# Side-chain swaps in a minibinder against an HSP90-like ATPase domain

The target is a histidine kinase/HSP90-like ATPase domain-containing protein.

Target sequence: MREVPSLQIELDGRPGSVRAARVATGGFLRELADRGEGRLSAGTRGDVELVVSELVGNACLHAPGPCRLSVVVTPGVTVDVAVEDTSPQLLRAPPRPGPPGLGLAVVTALGRGLHVLRTSTGKVVATTLPDR

Starting binder sequence: MSEKEKLTEEQKKYLINFIKNTGGKDGLTEEDIEQLVKEAKKLKSLEEVGILFFIYYVLSKRN

All structures and outcomes here are computed predictions, with no binding measurements behind them.

## 1. Glu3Phe and Tyr57Trp

In the starting binder, the initial reference, loop residue Glu3 has no lasting target contact, while Tyr57 in helix 3 rests on target Val72. The mutant carrying Glu3Phe and Tyr57Trp ranks better and becomes the reference. Trp57 keeps that contact and adds target Met1, Ser6 and Gln8, whereas Phe3 gains none. The broader ring may help, but neither swap is tested alone.

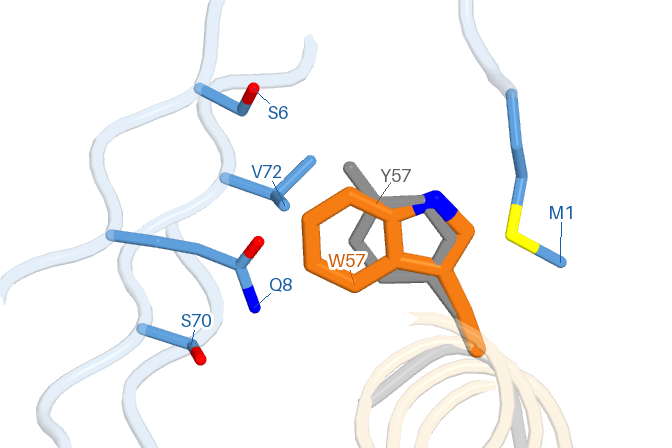
Tyr57Trp with target Met1, Ser6, Gln8, Ser70 and Val72, showing the old side chain in gray, the new one in orange and target residues in blue. In every panel, a dashed line is a polar contact in that particular model; the description keeps to bonds found in a majority of the models.

## 2. Met1Asp and Glu31Gln

These swaps replace the binder's Met1, which has no steady partner, and Glu31 in helix 2, which touches target Ser120. The mutant ranks level with the reference and is dropped. Asp1 grazes target Arg112, and Gln31 adds a hydrogen bond to the backbone of target Thr119, with no evident net benefit.

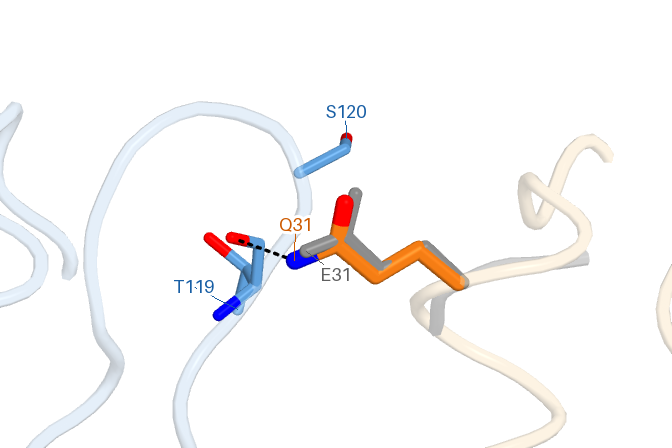
Glu31Gln beside target Thr119 and Ser120.

## 3. Met1Pro, Gln35Asn and Leu43Ala

Gln35Asn shortens a helix 2 residue lying against target Leu117 and Arg118, while Met1Pro and Leu43Ala alter loop positions without stable contacts. The mutant outperforms the reference in silico, and all three swaps are kept. Asn35 still touches target Leu117 and now hydrogen-bonds to the backbone of target Arg118; Pro1 and Ala43 remain unengaged. The shorter amide may suit that backbone, although its contribution is not isolated.

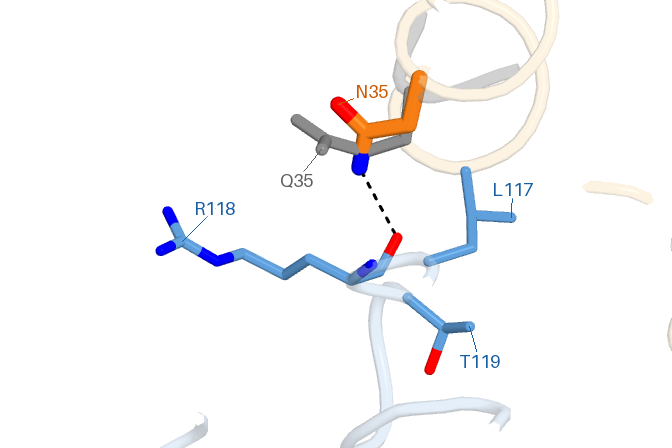
Gln35Asn with target Leu117, Arg118 and Thr119.

## 4. Phe54Tyr

Phe54Tyr adds a hydroxyl to a helix 3 ring that sits on target strand residues Ser70, Val72, Asp80, Val81, Ala82 and Ala126. By the score, the mutant is far inferior, so Phe54 stays. No reliable binding pose emerges. A plausible cause is the cost of burying a hydroxyl in a snug, largely nonpolar site.

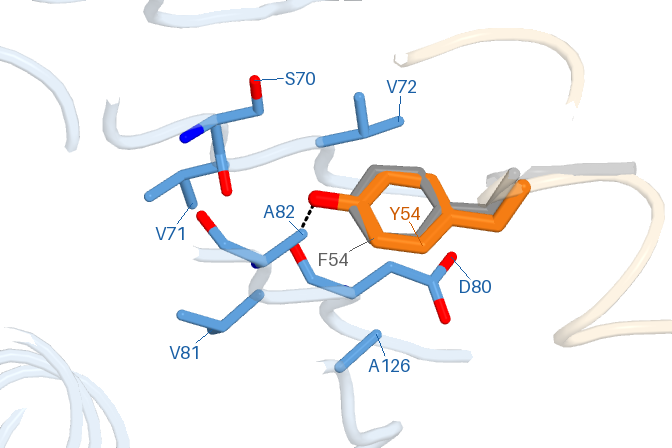
Phe54Tyr among target residues including Val72, Asp80, Ala82 and Ala126.

## 5. Asn35Glu

Asn35Glu replaces the amide that contacts target Leu117 and bonds to the backbone of target Arg118. The ranking hardly moves, and the reference stands. Glu35 touches both target residues without the hydrogen bond, which suggests that this bond is dispensable.

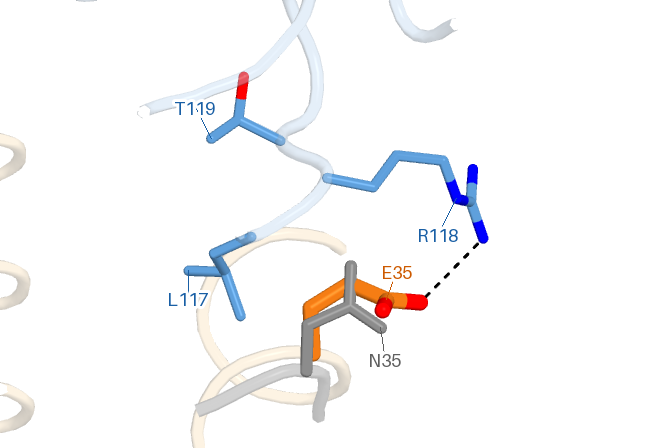
Asn35Glu with target Leu117, Arg118 and Thr119.

## 6. Val58Asn

Val58Asn makes a helix 3 side chain polar at a position whose backbone hydrogen-bonds to target Arg68. The mutant ranks far worse and is discarded. It cannot be placed on the target with confidence. Since asparagine could offer the same backbone bond, the loss probably reflects valine's nonpolar bulk or asparagine's weak preference for helices.

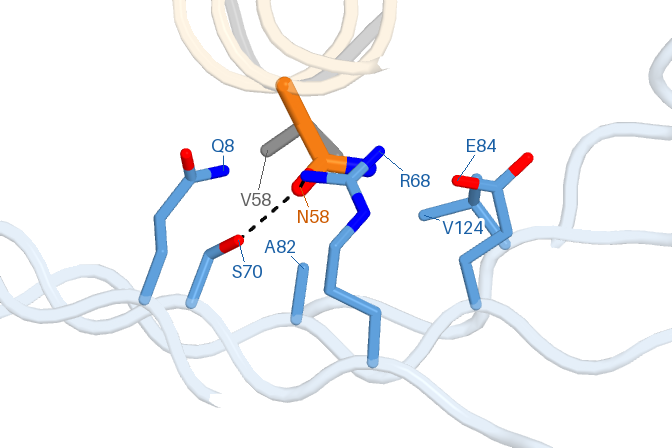
Val58Asn with target residues including Arg68, Ala82 and Val124.

## 7. Gly50His

Gly50Hisは introduces a side chain at a helix 3 position with no steady target contact. This mutant is superior by the score and becomes the reference. His50 lies against target Asp80 and hydrogen-bonds to it. The gain belongs to this one swap, probably because the ring fills unused space and gives the carboxylate a well-placed partner.

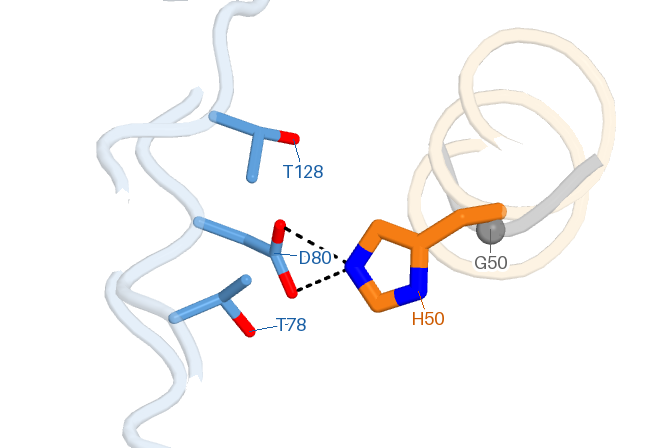
Gly50His with target Thr78, Asp80 and Thr128.

## 8. Phe54Trp

Phe54Trp enlarges the ring seated on target Val72, Asp80, Val81, Ala82 and Ala126. In silico, the mutant underperforms, and it is not kept. Trp54 adds target Ser70 and Val71 and a hydrogen bond to the backbone of target Val81, but leaves target Ala126. Binder Arg62 also gains a bond to target Ser120. Despite these additions, the larger ring appears to fit less well than phenylalanine.

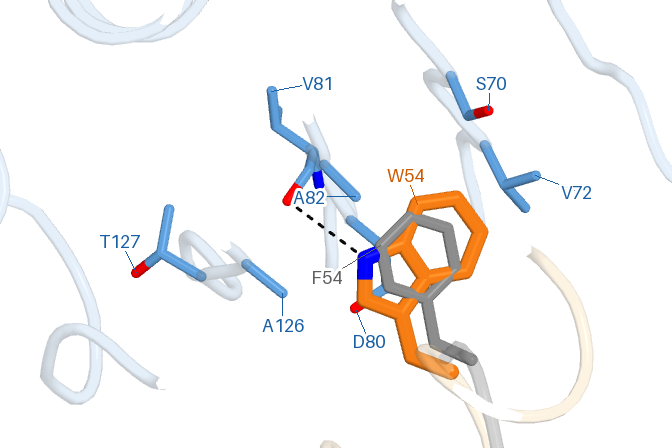
Phe54Trp with target residues including Ser70, Val72, Val81 and Ala126.

## 9. Ser2Asn and Ser45Thr

Both swaps alter binder loop serines that lack persistent target contacts. The result is roughly a tie, leaving the reference unchanged. Neither new residue engages the target. Elsewhere, binder Phe3 reaches target Arg112 and binder Arg62 bonds to target Ser120, without apparent effect.

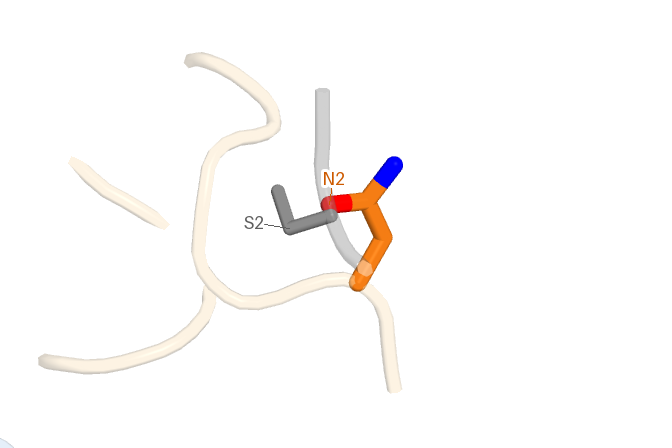
Ser2Asn, with no target residue near enough to draw.

## 10. Asp32His, Leu36Trp and Trp57Ile

In helix 2, Asp32 hydrogen-bonds to target Ser120, including its backbone, and Leu36 touches target Leu117. In helix 3, Trp57 covers target Ser6, Gln8 and Val72. Swapping these for His, Trp and Ile, respectively, gives a mutant that underperforms by a wide margin in silico and is dropped. Its pose is too uncertain to assign contacts. Lost hydrogen bonds, crowding at position 36 or the missing ring at 57 could each contribute.

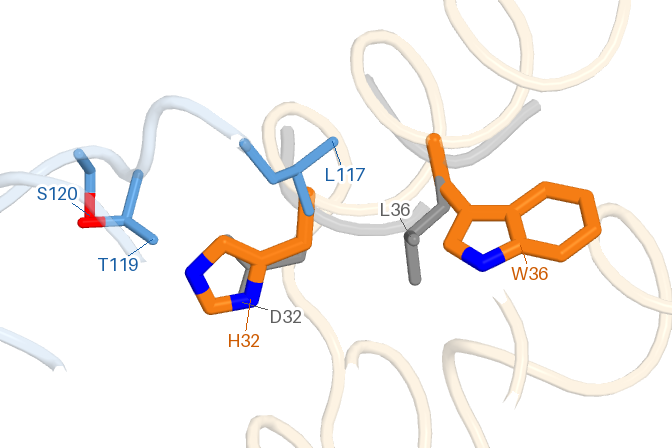
Asp32His and Leu36Trp with target Leu117, Thr119 and Ser120.

## 11. Phe54Trp and Lys61Leu

Phe54Trp again replaces the ring on the patch around target Val72 and Ala82, now with Lys61Leu at a helix 3 position touching target Gln8. The pair ranks far worse, and the reference holds. Trp54 repeats its earlier contacts and Leu61 still meets target Gln8, but binder Trp57 loses target Ser6 and Gln8. The drop exceeds that of Phe54Trp alone, suggesting that Leu61 adds a cost here, perhaps by unsettling Trp57.

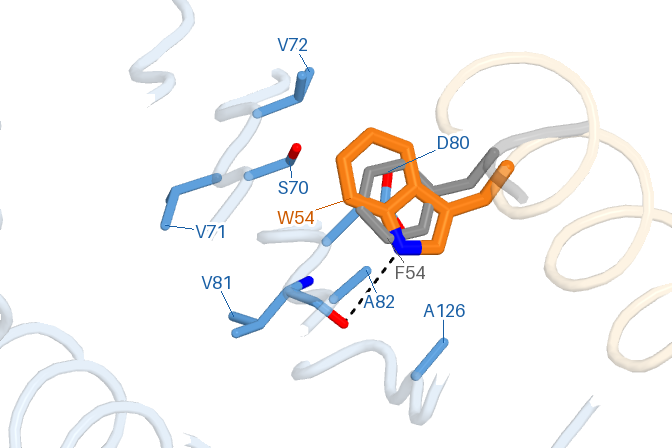
Phe54Trp with target residues including Ser70, Val71, Val72 and Val81.

## 12. Tyr14Glu, Ser45Thr, Glu47Leu and Phe53Leu

Glu47Leu removes a helix 3 charge that touches target Arg112 and formed a salt bridge with it in the starting design. Tyr14Glu in helix 1, Ser45Thr in a loop and Phe53Leu in helix 3 affect residues without steady contacts. Together the swaps outperform the reference in silico and are carried forward. Only Leu47 meets the target, again at Arg112, while binder Phe3 gains target Thr78 and binder Ile51 loses target Ala126. Leucine may suit the arginine's aliphatic stem, but changes within the binder could matter as much.

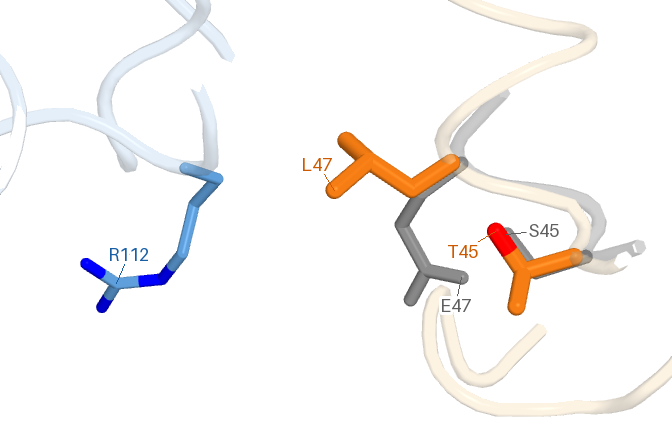
Glu47Leu and Ser45Thr with target Arg112.

## 13. Leu47Asp and Lys61Tyr

Leu47Asp returns an acid to the position against target Arg112, and Lys61Tyr replaces the residue touching target Gln8. The mutant is inferior by the score and is set aside. Asp47 forms a salt bridge with target Arg112, Tyr61 shifts to target Arg2, and binder Ile51 regains target Ala126. The salt bridge apparently fails to offset the loss of leucine, lysine or both.

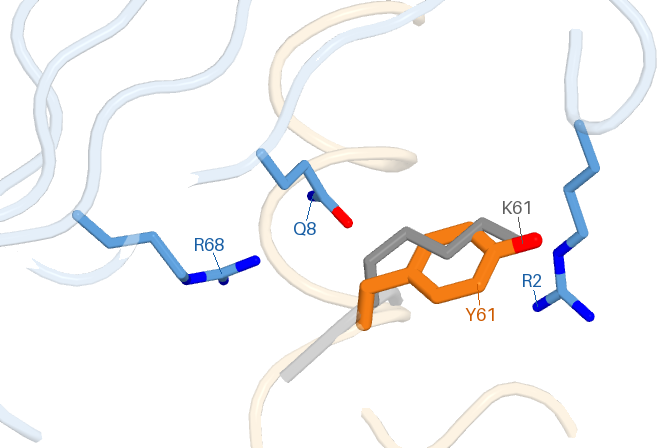
Lys61Tyr with target Arg2, Gln8 and Arg68.

## 14. Ser2Asn, Leu28Ile and Trp57Tyr

Trp57Tyr restores the original residue where tryptophan covers target Ser6, Gln8 and Val72. Ser2Asn and Leu28Ile change loop residues with no regular target partner. The mutant ranks better and takes over as the reference. Tyr57 touches target Met1 and Val72 and hydrogen-bonds to target Ser6, while Asn2 and Ile28 stay unengaged. Target Thr119 now meets binder Asp32 and loses binder Leu59. The new bond may help, but both exchanges at position 57 come with other swaps, so neither ring is shown to be preferable.

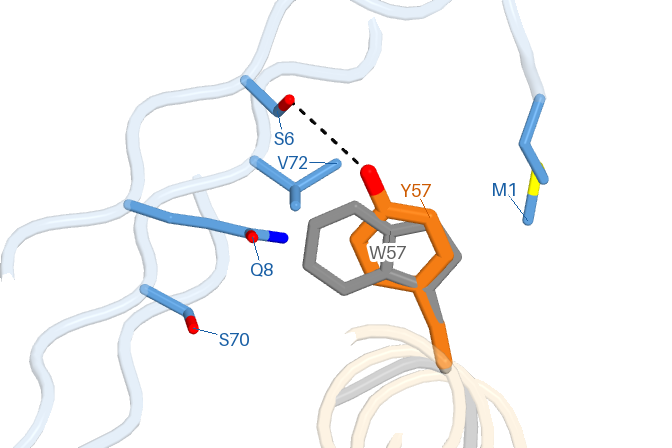
Trp57Tyr with target Met1, Ser6, Gln8, Ser70 and Val72.

## 15. His50Asp

His50Asp replaces the ring that contacts target Thr78 and Thr128 and hydrogen-bonds to target Asp80. The mutant underperforms heavily in silico, so His50 is retained. Asp50 loses those interactions and puts a negative charge beside target Asp80, making repulsion and lost packing the likely causes.

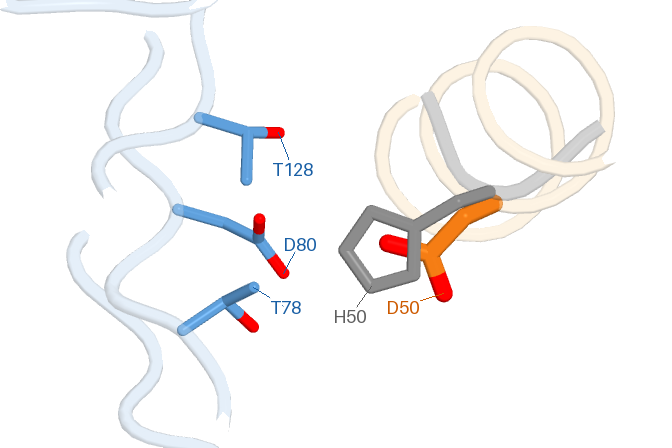
His50Asp with target Thr78, Asp80 and Thr128.

## 16. Glu31Lys, Val37Ile and His50Arg

His50Arg lengthens the residue on target Thr78, Asp80 and Thr128. In helix 2, Glu31Lys reverses a charge beside target Ser120, and Val37Ile alters a position without steady contacts. The mutant ranks far worse and is not adopted. Arg50 forms a salt bridge with target Asp80 and hydrogen bonds to target Thr74 and Thr78, but leaves target Thr128; binder Ile51 also loses target Thr127. Contacts at binder positions 31 and 37 are unchanged. Arginine may be too long for helix 3 to sit well, though the other swaps could share the blame.

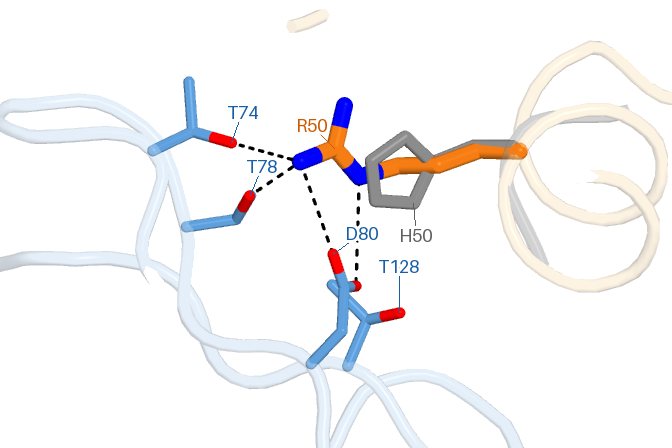
His50Arg with target Thr74, Thr78, Asp80 and Thr128.

## The best design and what the target favors

Mutant 14 is the best overall, ranking far better than the start, with a confidently predicted interface. It carries Met1Pro, Ser2Asn, Glu3Phe, Tyr14Glu, Leu28Ile, Gln35Asn, Leu43Ala, Ser45Thr, Glu47Leu, Gly50His and Phe53Leu.

Final binder sequence: PNFKEKLTEEQKKELINFIKNTGGKDGITEEDIENLVKEAKKAKTLLEVHILLFIYYVLSKRN

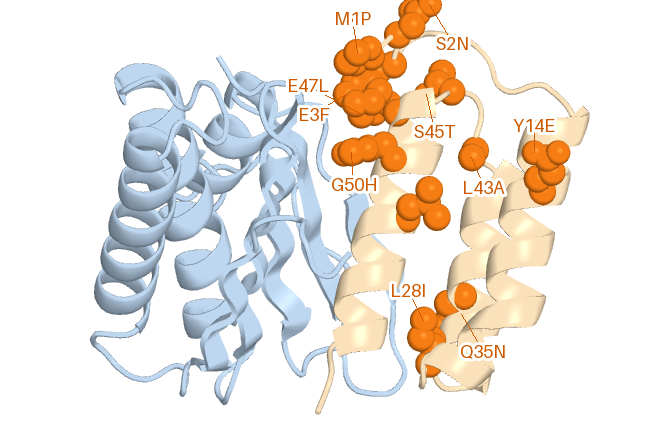
The whole final complex, with the target pale blue, the binder pale orange and side chains that differ from the start as orange spheres.

The predictions favor a helix 3 that lays nonpolar side chains across the target's strands. Single swaps support Phe54, Val58 and His50, the last paired with target Asp80. Ile51 and Ile55 add packing but are never varied. Higher-ranking designs also carry an aromatic ring at 57 over target Val72, Lys61 by target Gln8 and Leu47 against target Arg112, although this evidence comes from combined swaps.

In the modelled complex, helix 2 covers target Leu117 with Asn35, Leu36 and Glu39, and bonds to target Ser120 through Asp32. Binder Arg62 forms a salt bridge with target Glu84. Binder positions 31 and 35 tolerate similar polar residues.

The predictions disfavor tyrosine or tryptophan at 54, asparagine at 58, aspartate and possibly arginine at 50, and the combination of His32, Trp36 and Ile57. They appear to reward close fit more than an extra hydrogen bond or salt bridge.